# Designing an antibody Fv against a phage gp6-like connector protein

The target is the phage gp6-like head-tail connector protein from Anaerotruncus colihominis.

Target sequence: MIGGGGMNVQQQVEKIKRQLGISGDAANDLIIRDLFEDWNAAALSICNRDEATPVMQAAVCDAVAAAFLRRGGEGMTGYSAGGQSYSYEDIQKKLYDRLISSNQRVYRL

Starting Fv, numbered sequentially along each chain: VH: QVQLQQWGAGLLKPSETLSLTCAVYGVSFDGNKWYWIRQPPGKGLEWIGEINSNGNTNYNPSLKSRVTISVDTSKNQFSLKLSSVTAADTAVYYCARKKMEGLFDFLNGFDIWGQGTMVTVSS VL: DIQMTQSPSSLSASVGDRVTITCRASQSIRKYLNWYQQKPGKAPKLLIYAASTLQSGVPSRFSGSGSGTDFTLTISSLQPEDFATYYCQQNTPRIYTFGQGTKLEIK

The two are predicted to dock like this:
Amino acid sequence: MIGGGGMNVQQQVEKIKRQLGISGDAANDLIIRDLFEDWNAAALSICNRDEATPVMQAAVCDAVAAAFLRRGGEGMTGYSAGGQSYSYEDIQKKLYDRLISSNQRVYRL
Amino acid sequence: QVQLQQWGAGLLKPSETLSLTCAVYGVSFDGNKWYWIRQPPGKGLEWIGEINSNGNTNYNPSLKSRVTISVDTSKNQFSLKLSSVTAADTAVYYCARKKMEGLFDFLNGFDIWGQGTMVTVSS
Amino acid sequence: DIQMTQSPSSLSASVGDRVTITCRASQSIRKYLNWYQQKPGKAPKLLIYAASTLQSGVPSRFSGSGSGTDFTLTISSLQPEDFATYYCQQNTPRIYTFGQGTKLEIK
Repeated sequence: MIGGGGMNVQQQVEKIKRQLGISGDAANDLIIRDLFEDWNAAALSICNRDEATPVMQAAVCDAVAAAFLRRGGEGMTGYSAGGQSYSYEDIQKKLYDRLISSNQRVYRL
Repeated sequence: QVQLQQWGAGLLKPSETLSLTCAVYGVSFDGNKWYWIRQPPGKGLEWIGEINSNGNTNYNPSLKSRVTISVDTSKNQFSLKLSSVTAADTAVYYCARKKMEGLFDFLNGFDIWGQGTMVTVSS
Repeated sequence: DIQMTQSPSSLSASVGDRVTITCRASQSIRKYLNWYQQKPGKAPKLLIYAASTLQSGVPSRFSGSGSGTDFTLTISSLQPEDFATYYCQQNTPRIYTFGQGTKLEIK
């Protein structure tokens, strides 16, 4: 059972690295952690929640992996994503839509 | 450009309900979050709560049991009700805006403020 | 509950001085910190958001730094119009708290 974001941040970073195929490579750990923390905070704001659900965590990890690749290897000079057409706006919209369609937003009246 | 104008009764007796309204000019209600913040005389600032255009609210836990923030999108207005007031609720009350157009705009601060309304609760 | 503590509570300085005001959070808030200036009888004015990003229209003599728990607002060359009270505000999702304020007086 995965706890709150702060306690599990390193586990999320490692999951993102596996999705990117860079397990065991620490060169981009700080960049990936920084991306994850900001994208997770945005998800908490969108969903009006104090803690991310497992569905939210998965959605954020996917978004961060995509955002990392879209940077064109900014922290990994010379990396090529080949054929990538997604913009940051597209990634943001996909995350938003996924959070809403999976009923992750809490409505407080 | 973007302007917030606020109004409401400034003098209340204990146990009454404080009621304030903030009108929004120069921008649609969407793409923003709307805030109530207060400041007791000679003291610091305290966040009361927030509301978005869909009516979704979030309140300061210390006030939550007494606070209702509402929105009327047809009038571009949002309001504050604070029930069961006491002298401790005497303060200048401000409405304010955080711009929320992008996903990372949660990083923004309160960049537009109303003029403030002094509310005094007689003891 | 995240508490914000400002130092000093008040400060006197001369025109032209470099002034620093600090803000400490009771737990890490990363870069999610804003600074405001408030003059008597007026609403607060946003100076800095995200710890170090200068709000549009704010003079470049204002700057912010820090991350985690310790933050600093700096005025590089104090001007007469900078007499005011300054507040920090933690800006993590979804609960916001302000520091108690620092009153800056011009000698």

All structures and outcomes here are computed predictions that no measurement has verified.

## 1. VH F106->I

VH F106, in CDR-H3, rests against target A41 and A42. Is the F106->I variant an improvement over the starting design, our incumbent?

Result: No, it is predicted to be a large step backward. The variant has no reliable bound position, which suggests that a branched side chain cannot replace a flat ring over these alanines.

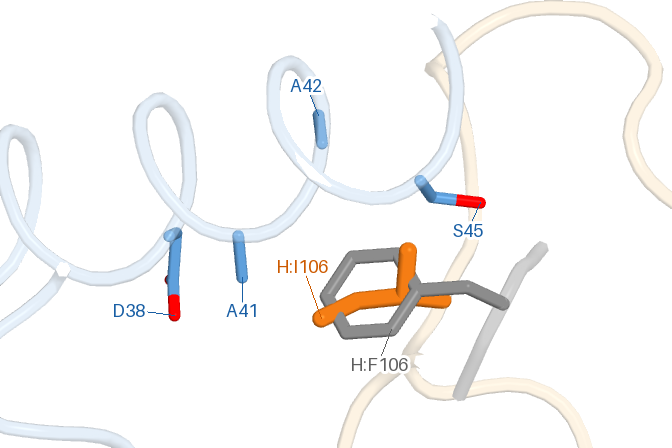
VH F106->I beside target D38, A41, A42 and S45, with the old side chain gray, the new one orange and target residues blue. The close-ups each come from a single predicted structure, whose polar contacts are dashed; the description keeps to bonds found in a majority of the models.

## 2. VH G55->T

VH G55, in CDR-H2, only grazes target R108 and L109. Does G55->T make a better, worse or equivalent binder?

Result: About equivalent, as computed, so the incumbent stays. Threonine grazes the same residues, and VL Y32 gains a hydrogen bond to the backbone of target E37. The position is probably too peripheral for this mutation to matter.

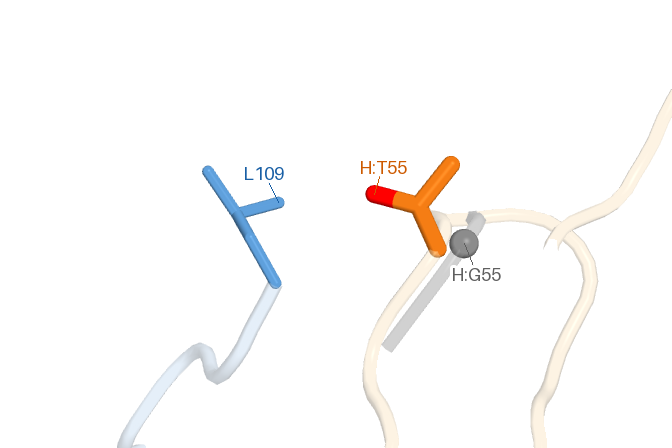
VH G55->T near target L109.

## 3. VL Y32->L

VL Y32, in CDR-L1, hydrogen-bonds to target D38 and leans on A41. Does the Y32->L variant bind more tightly or more loosely than the incumbent?

Result: Far more loosely, by prediction, with no dependable pose. Leucine lacks both the hydroxyl and the ring, and either loss could be responsible.

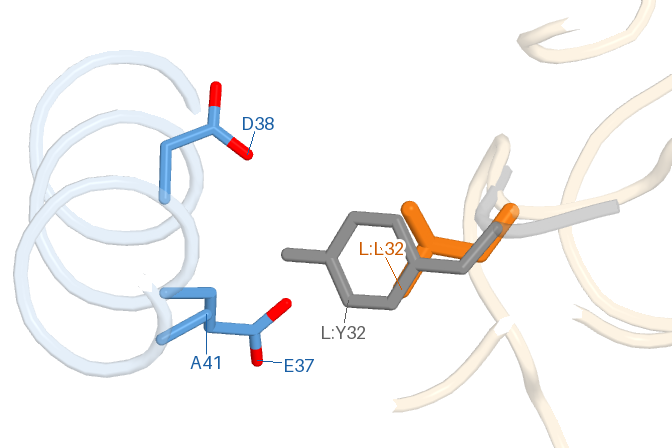
VL Y32->L with target E37, D38 and A41.

## 4. VH N108->S

VH N108, in CDR-H3, makes no consistent contact with the target. Does binding go down after N108->S?

Result: Yes, predicted binding goes down, and the pose becomes uncertain. Target contacts do not explain this; perhaps the asparagine helps shape the loop.

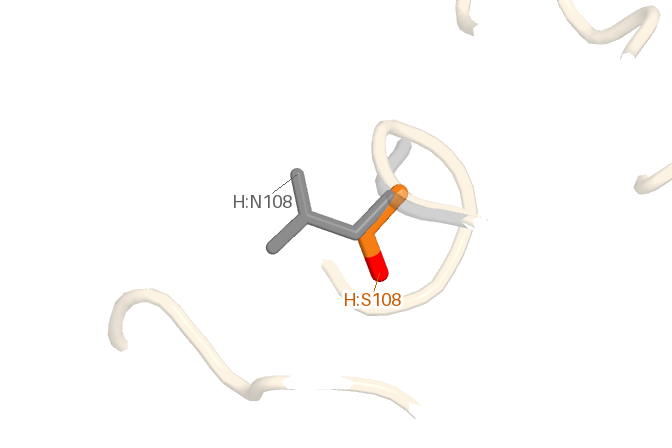
VH N108->S laid onto the incumbent's pose, with no target residue close enough to draw.

## 5. VH F106->Y

Suppose we need a binder at least as good as the incumbent. Does VH F106->Y, which adds a hydroxyl to the ring covering target A41 and A42, clear that bar?

Result: No, it is predicted to fall far short, and no convincing complex emerges. This small nonpolar patch may have little room for a hydroxyl.

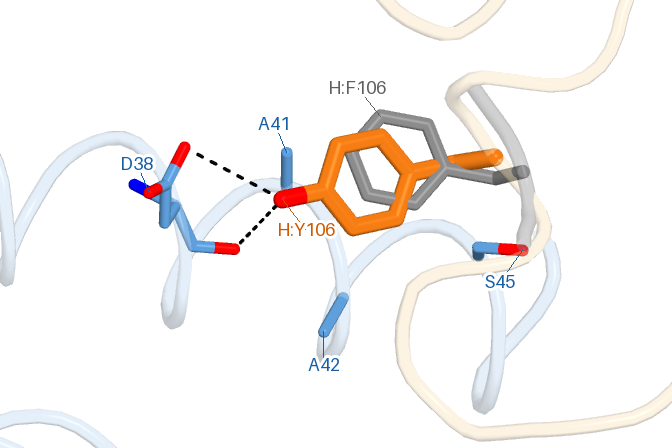
VH F106->Y with target D38, A41, A42 and S45.

## 6. VL K31->Y

VL K31, in CDR-L1, forms a salt bridge with target D38. Does K31->Y improve on the incumbent?

Result: Yes, it is a predicted improvement and becomes the incumbent. Tyrosine both hydrogen-bonds to target D38 and lies against it. Exposed salt bridges are often worth little because water competes for both charges, so a polar contact with added packing may be the better bargain.

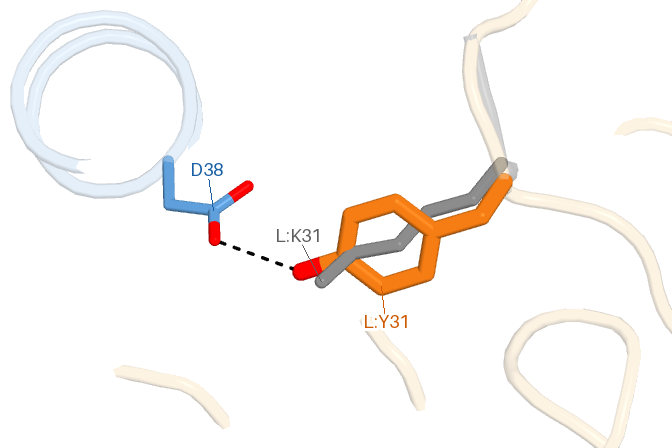
VL K31->Y beside target D38.

## 7. VH L103->I

VH L103, in CDR-H3, nestles among target W39, A42, I46 and Q92. How should we rate L103->I: better, worse or equivalent?

Result: A better binder, as modelled, and the mutation is carried forward. Isoleucine touches the same residues, while VH N56 gains a hydrogen bond to the backbone of target V106. Branching nearer the backbone may fit this largely hydrophobic site more snugly, though the contacts alone cannot show that.

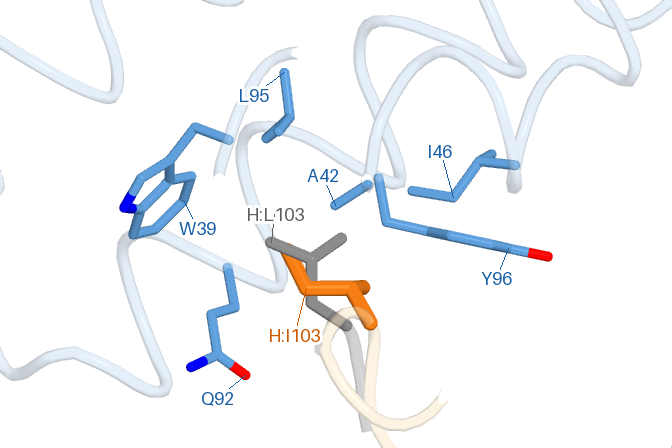
VH L103->I among target W39, A42, I46, Q92, L95 and Y96.

## 8. VL R94->V

VL R94, in CDR-L3, hydrogen-bonds to the side chain and backbone of target N48, presses against N48 and R49, and pairs with D50. It also sits near the like charge of target R108. Is the R94->V variant tighter or looser than the incumbent?

Result: Much looser, by prediction, and it cannot be placed with confidence. Valine is too short and nonpolar to engage this target loop as arginine does, which likely outweighs any relief from repulsion.

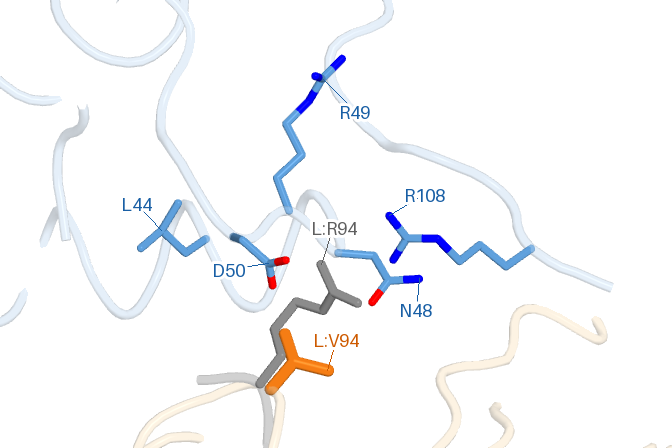
VL R94->V laid onto the incumbent's pose, with target L44, N48, R49, D50 and R108.

## 9. VH F106->Y

With VL Y31 and VH I103 in place, VH F106 still covers target A41 and A42. Does binding drop after F106->Y in this setting?

Result: Yes, computed binding drops steeply, again without a trustworthy pose. The gains elsewhere apparently do nothing to accommodate the hydroxyl.

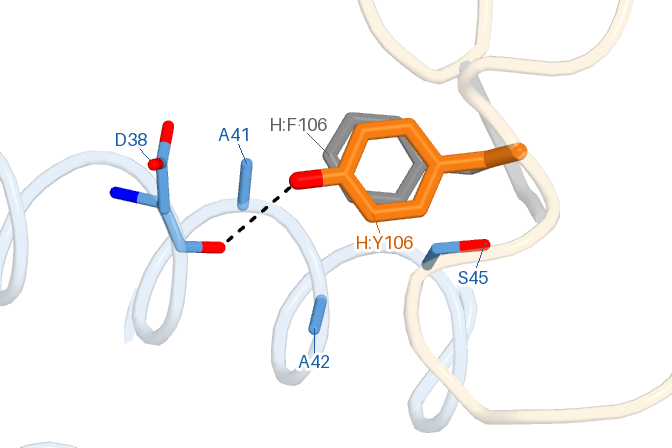
VH F106->Y near target D38, A41, A42 and S45.

## 10. VL Y31->W

VL Y31 lies against target D38 and hydrogen-bonds to it. Is the Y31->W variant at least as good as the incumbent?

Result: No, it is expected to fall far short, and its placement is unresolved. Tryptophan may be too bulky, or its donor poorly angled, where both lysine and tyrosine can reach target D38.

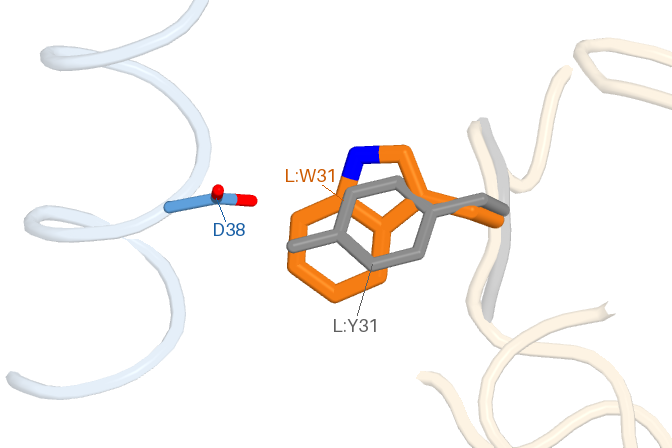
VL Y31->W laid onto the incumbent's pose, beside target D38.

## 11. VH F106->H

VH F106->H replaces the phenyl ring on target A41 and A42 with a smaller, polar one. Is that an improvement?

Result: No, it is a predicted step backward. Histidine touches target D38 and both alanines. VH K33 and D105 gain hydrogen bonds to target S45, and the VH I103 backbone gains one to target Q92. However, VH N56 loses its hold on target V106 and Y107, and VH T57 its backbone bond to target N48. A flat ring seems to preserve the pose, but a polar one probably suits the alanines less well.

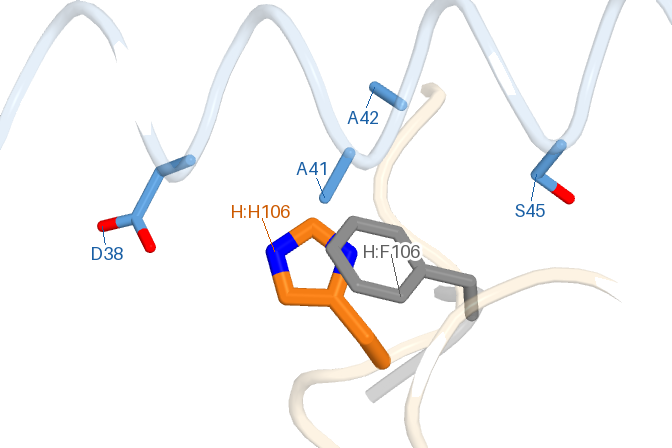
VH F106->H with target D38, A41, A42 and S45.

## 12. VH N56->L

VH N56, in CDR-H2, hydrogen-bonds to target N48 and the backbones of V106 and R108, and touches Y107. Is the N56->L variant better, worse or equivalent?

Result: It is predicted to bind better and takes over as incumbent. Leucine gives up those bonds and settles against target N48, R105 and Y107. VH I103 now reaches target Y96, and VL R94 is no longer close to target R108. Burying nonpolar surface may pay more here than hydrogen bonds that water could also supply.

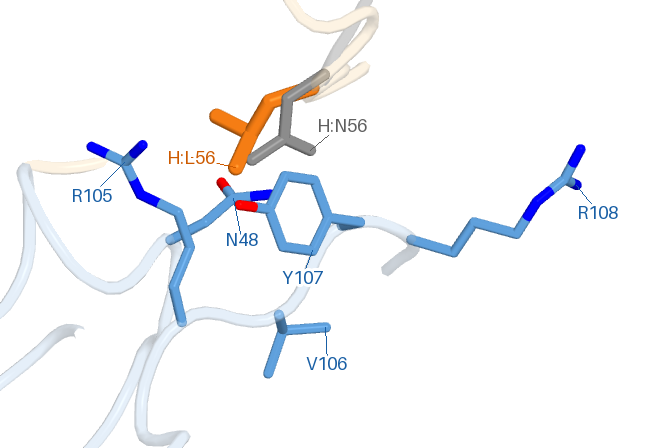
VH N56->L with target N48, R105, V106, Y107 and R108.

## 13. VH I103->Q

VH I103 contacts target W39, A42, I46, Q92 and Y96. Does I103->Q tighten or loosen binding?

Result: Modelled binding loosens. Glutamine leaves those partners for target Y88, and VH F104 trades its packing against target Q92 for a backbone hydrogen bond. A polar amide is probably unwelcome in the site that leucine and isoleucine fill.

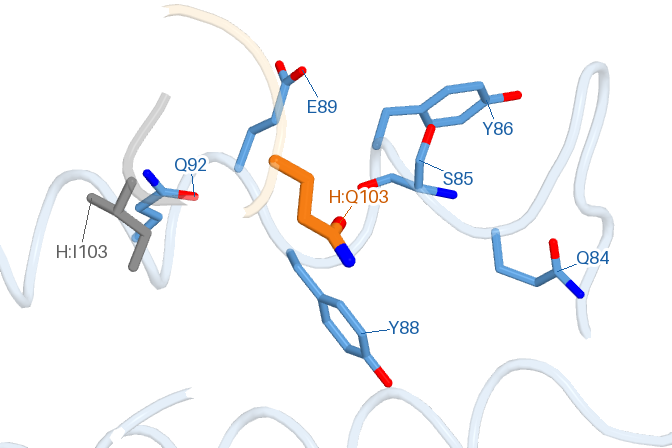
VH I103->Q, with the incumbent laid onto the variant's pose, near target Q84, S85, Y86, Y88, E89 and Q92.

## 14. VH F104->Y

VH F104, in CDR-H3, sits against target D38, W39, A42 and Q92. Does binding decline after F104->Y?

Result: Yes, it is predicted to decline. Tyrosine adds a hydrogen bond to target W39 but loses A42, while VH I103 exchanges target I46 and Y96 for L95. The hydroxyl appears to shift the loop, costing more in packing than its bond returns.

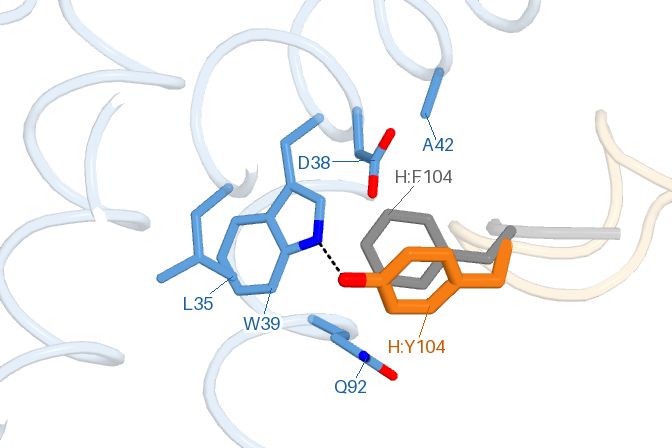
VH F104->Y with target L35, D38, W39, A42 and Q92.

## 15. VH F106->Y

The incumbent now carries VH L56, and VH F106 remains on target A41 and A42. Does F106->Y at least match it?

Result: No, the prediction falls far short. Here tyrosine keeps both alanine contacts and hydrogen-bonds to the backbone of target D38, so the contacts do not explain the loss. VL R94 is again near the like charge of target R108, but crowding or burial of the hydroxyl would better account for tyrosine faring badly in every setting.

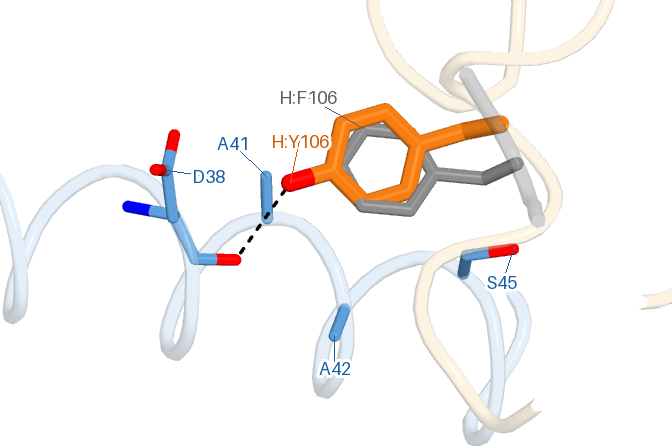
VH F106->Y beside target D38, A41, A42 and S45.

## What does this target want from a binder?

The best design carries VL K31->Y, VH L103->I and VH N56->L, and is predicted to bind far better than the start, with a confidently modelled interface.

Final Fv: VH: QVQLQQWGAGLLKPSETLSLTCAVYGVSFDGNKWYWIRQPPGKGLEWIGEINSNGLTNYNPSLKSRVTISVDTSKNQFSLKLSSVTAADTAVYYCARKKMEGIFDFLNGFDIWGQGTMVTVSS VL: DIQMTQSPSSLSASVGDRVTITCRASQSIRYYLNWYQQKPGKAPKLLIYAASTLQSGVPSRFSGSGSGTDFTLTISSLQPEDFATYYCQQNTPRIYTFGQGTKLEIK

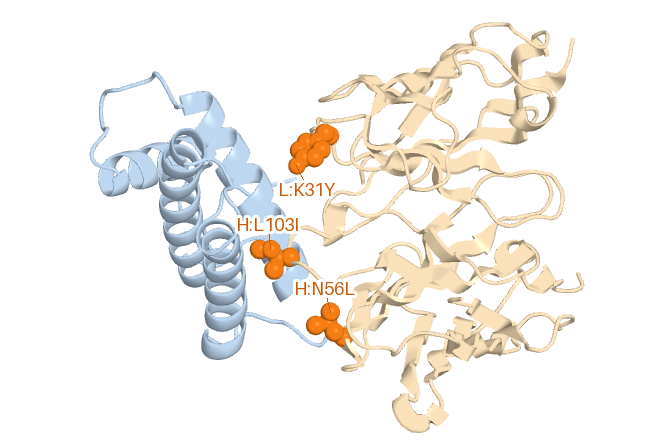
The final complex, with the target pale blue, the binder pale orange and side chains that differ from the start as orange spheres.

The predictions favor a nonpolar CDR-H3 core against the target's helices: isoleucine at VH 103 and phenylalanine at VH 104 and 106, together covering target W39, A41, A42, I46, Q92 and Y96. They also favor leucine at VH 56 against the target loops around N48 and Y107.

Around that core, they favor polar partners. Tyrosines at VL 31 and 32 hydrogen-bond to target D38, and arginine at VL 94 holds target N48 and D50. VL R30 pairs with target D34 and D38, though no variant tests its importance.

They argue against adding polarity to the core, even when it brings a hydrogen bond, and against any tested replacement of VH F106. They also disfavor tryptophan at VL 31, aliphatic substitutes for VL Y32 and R94, and serine at VH 108, a position that seems to matter without steadily touching the target.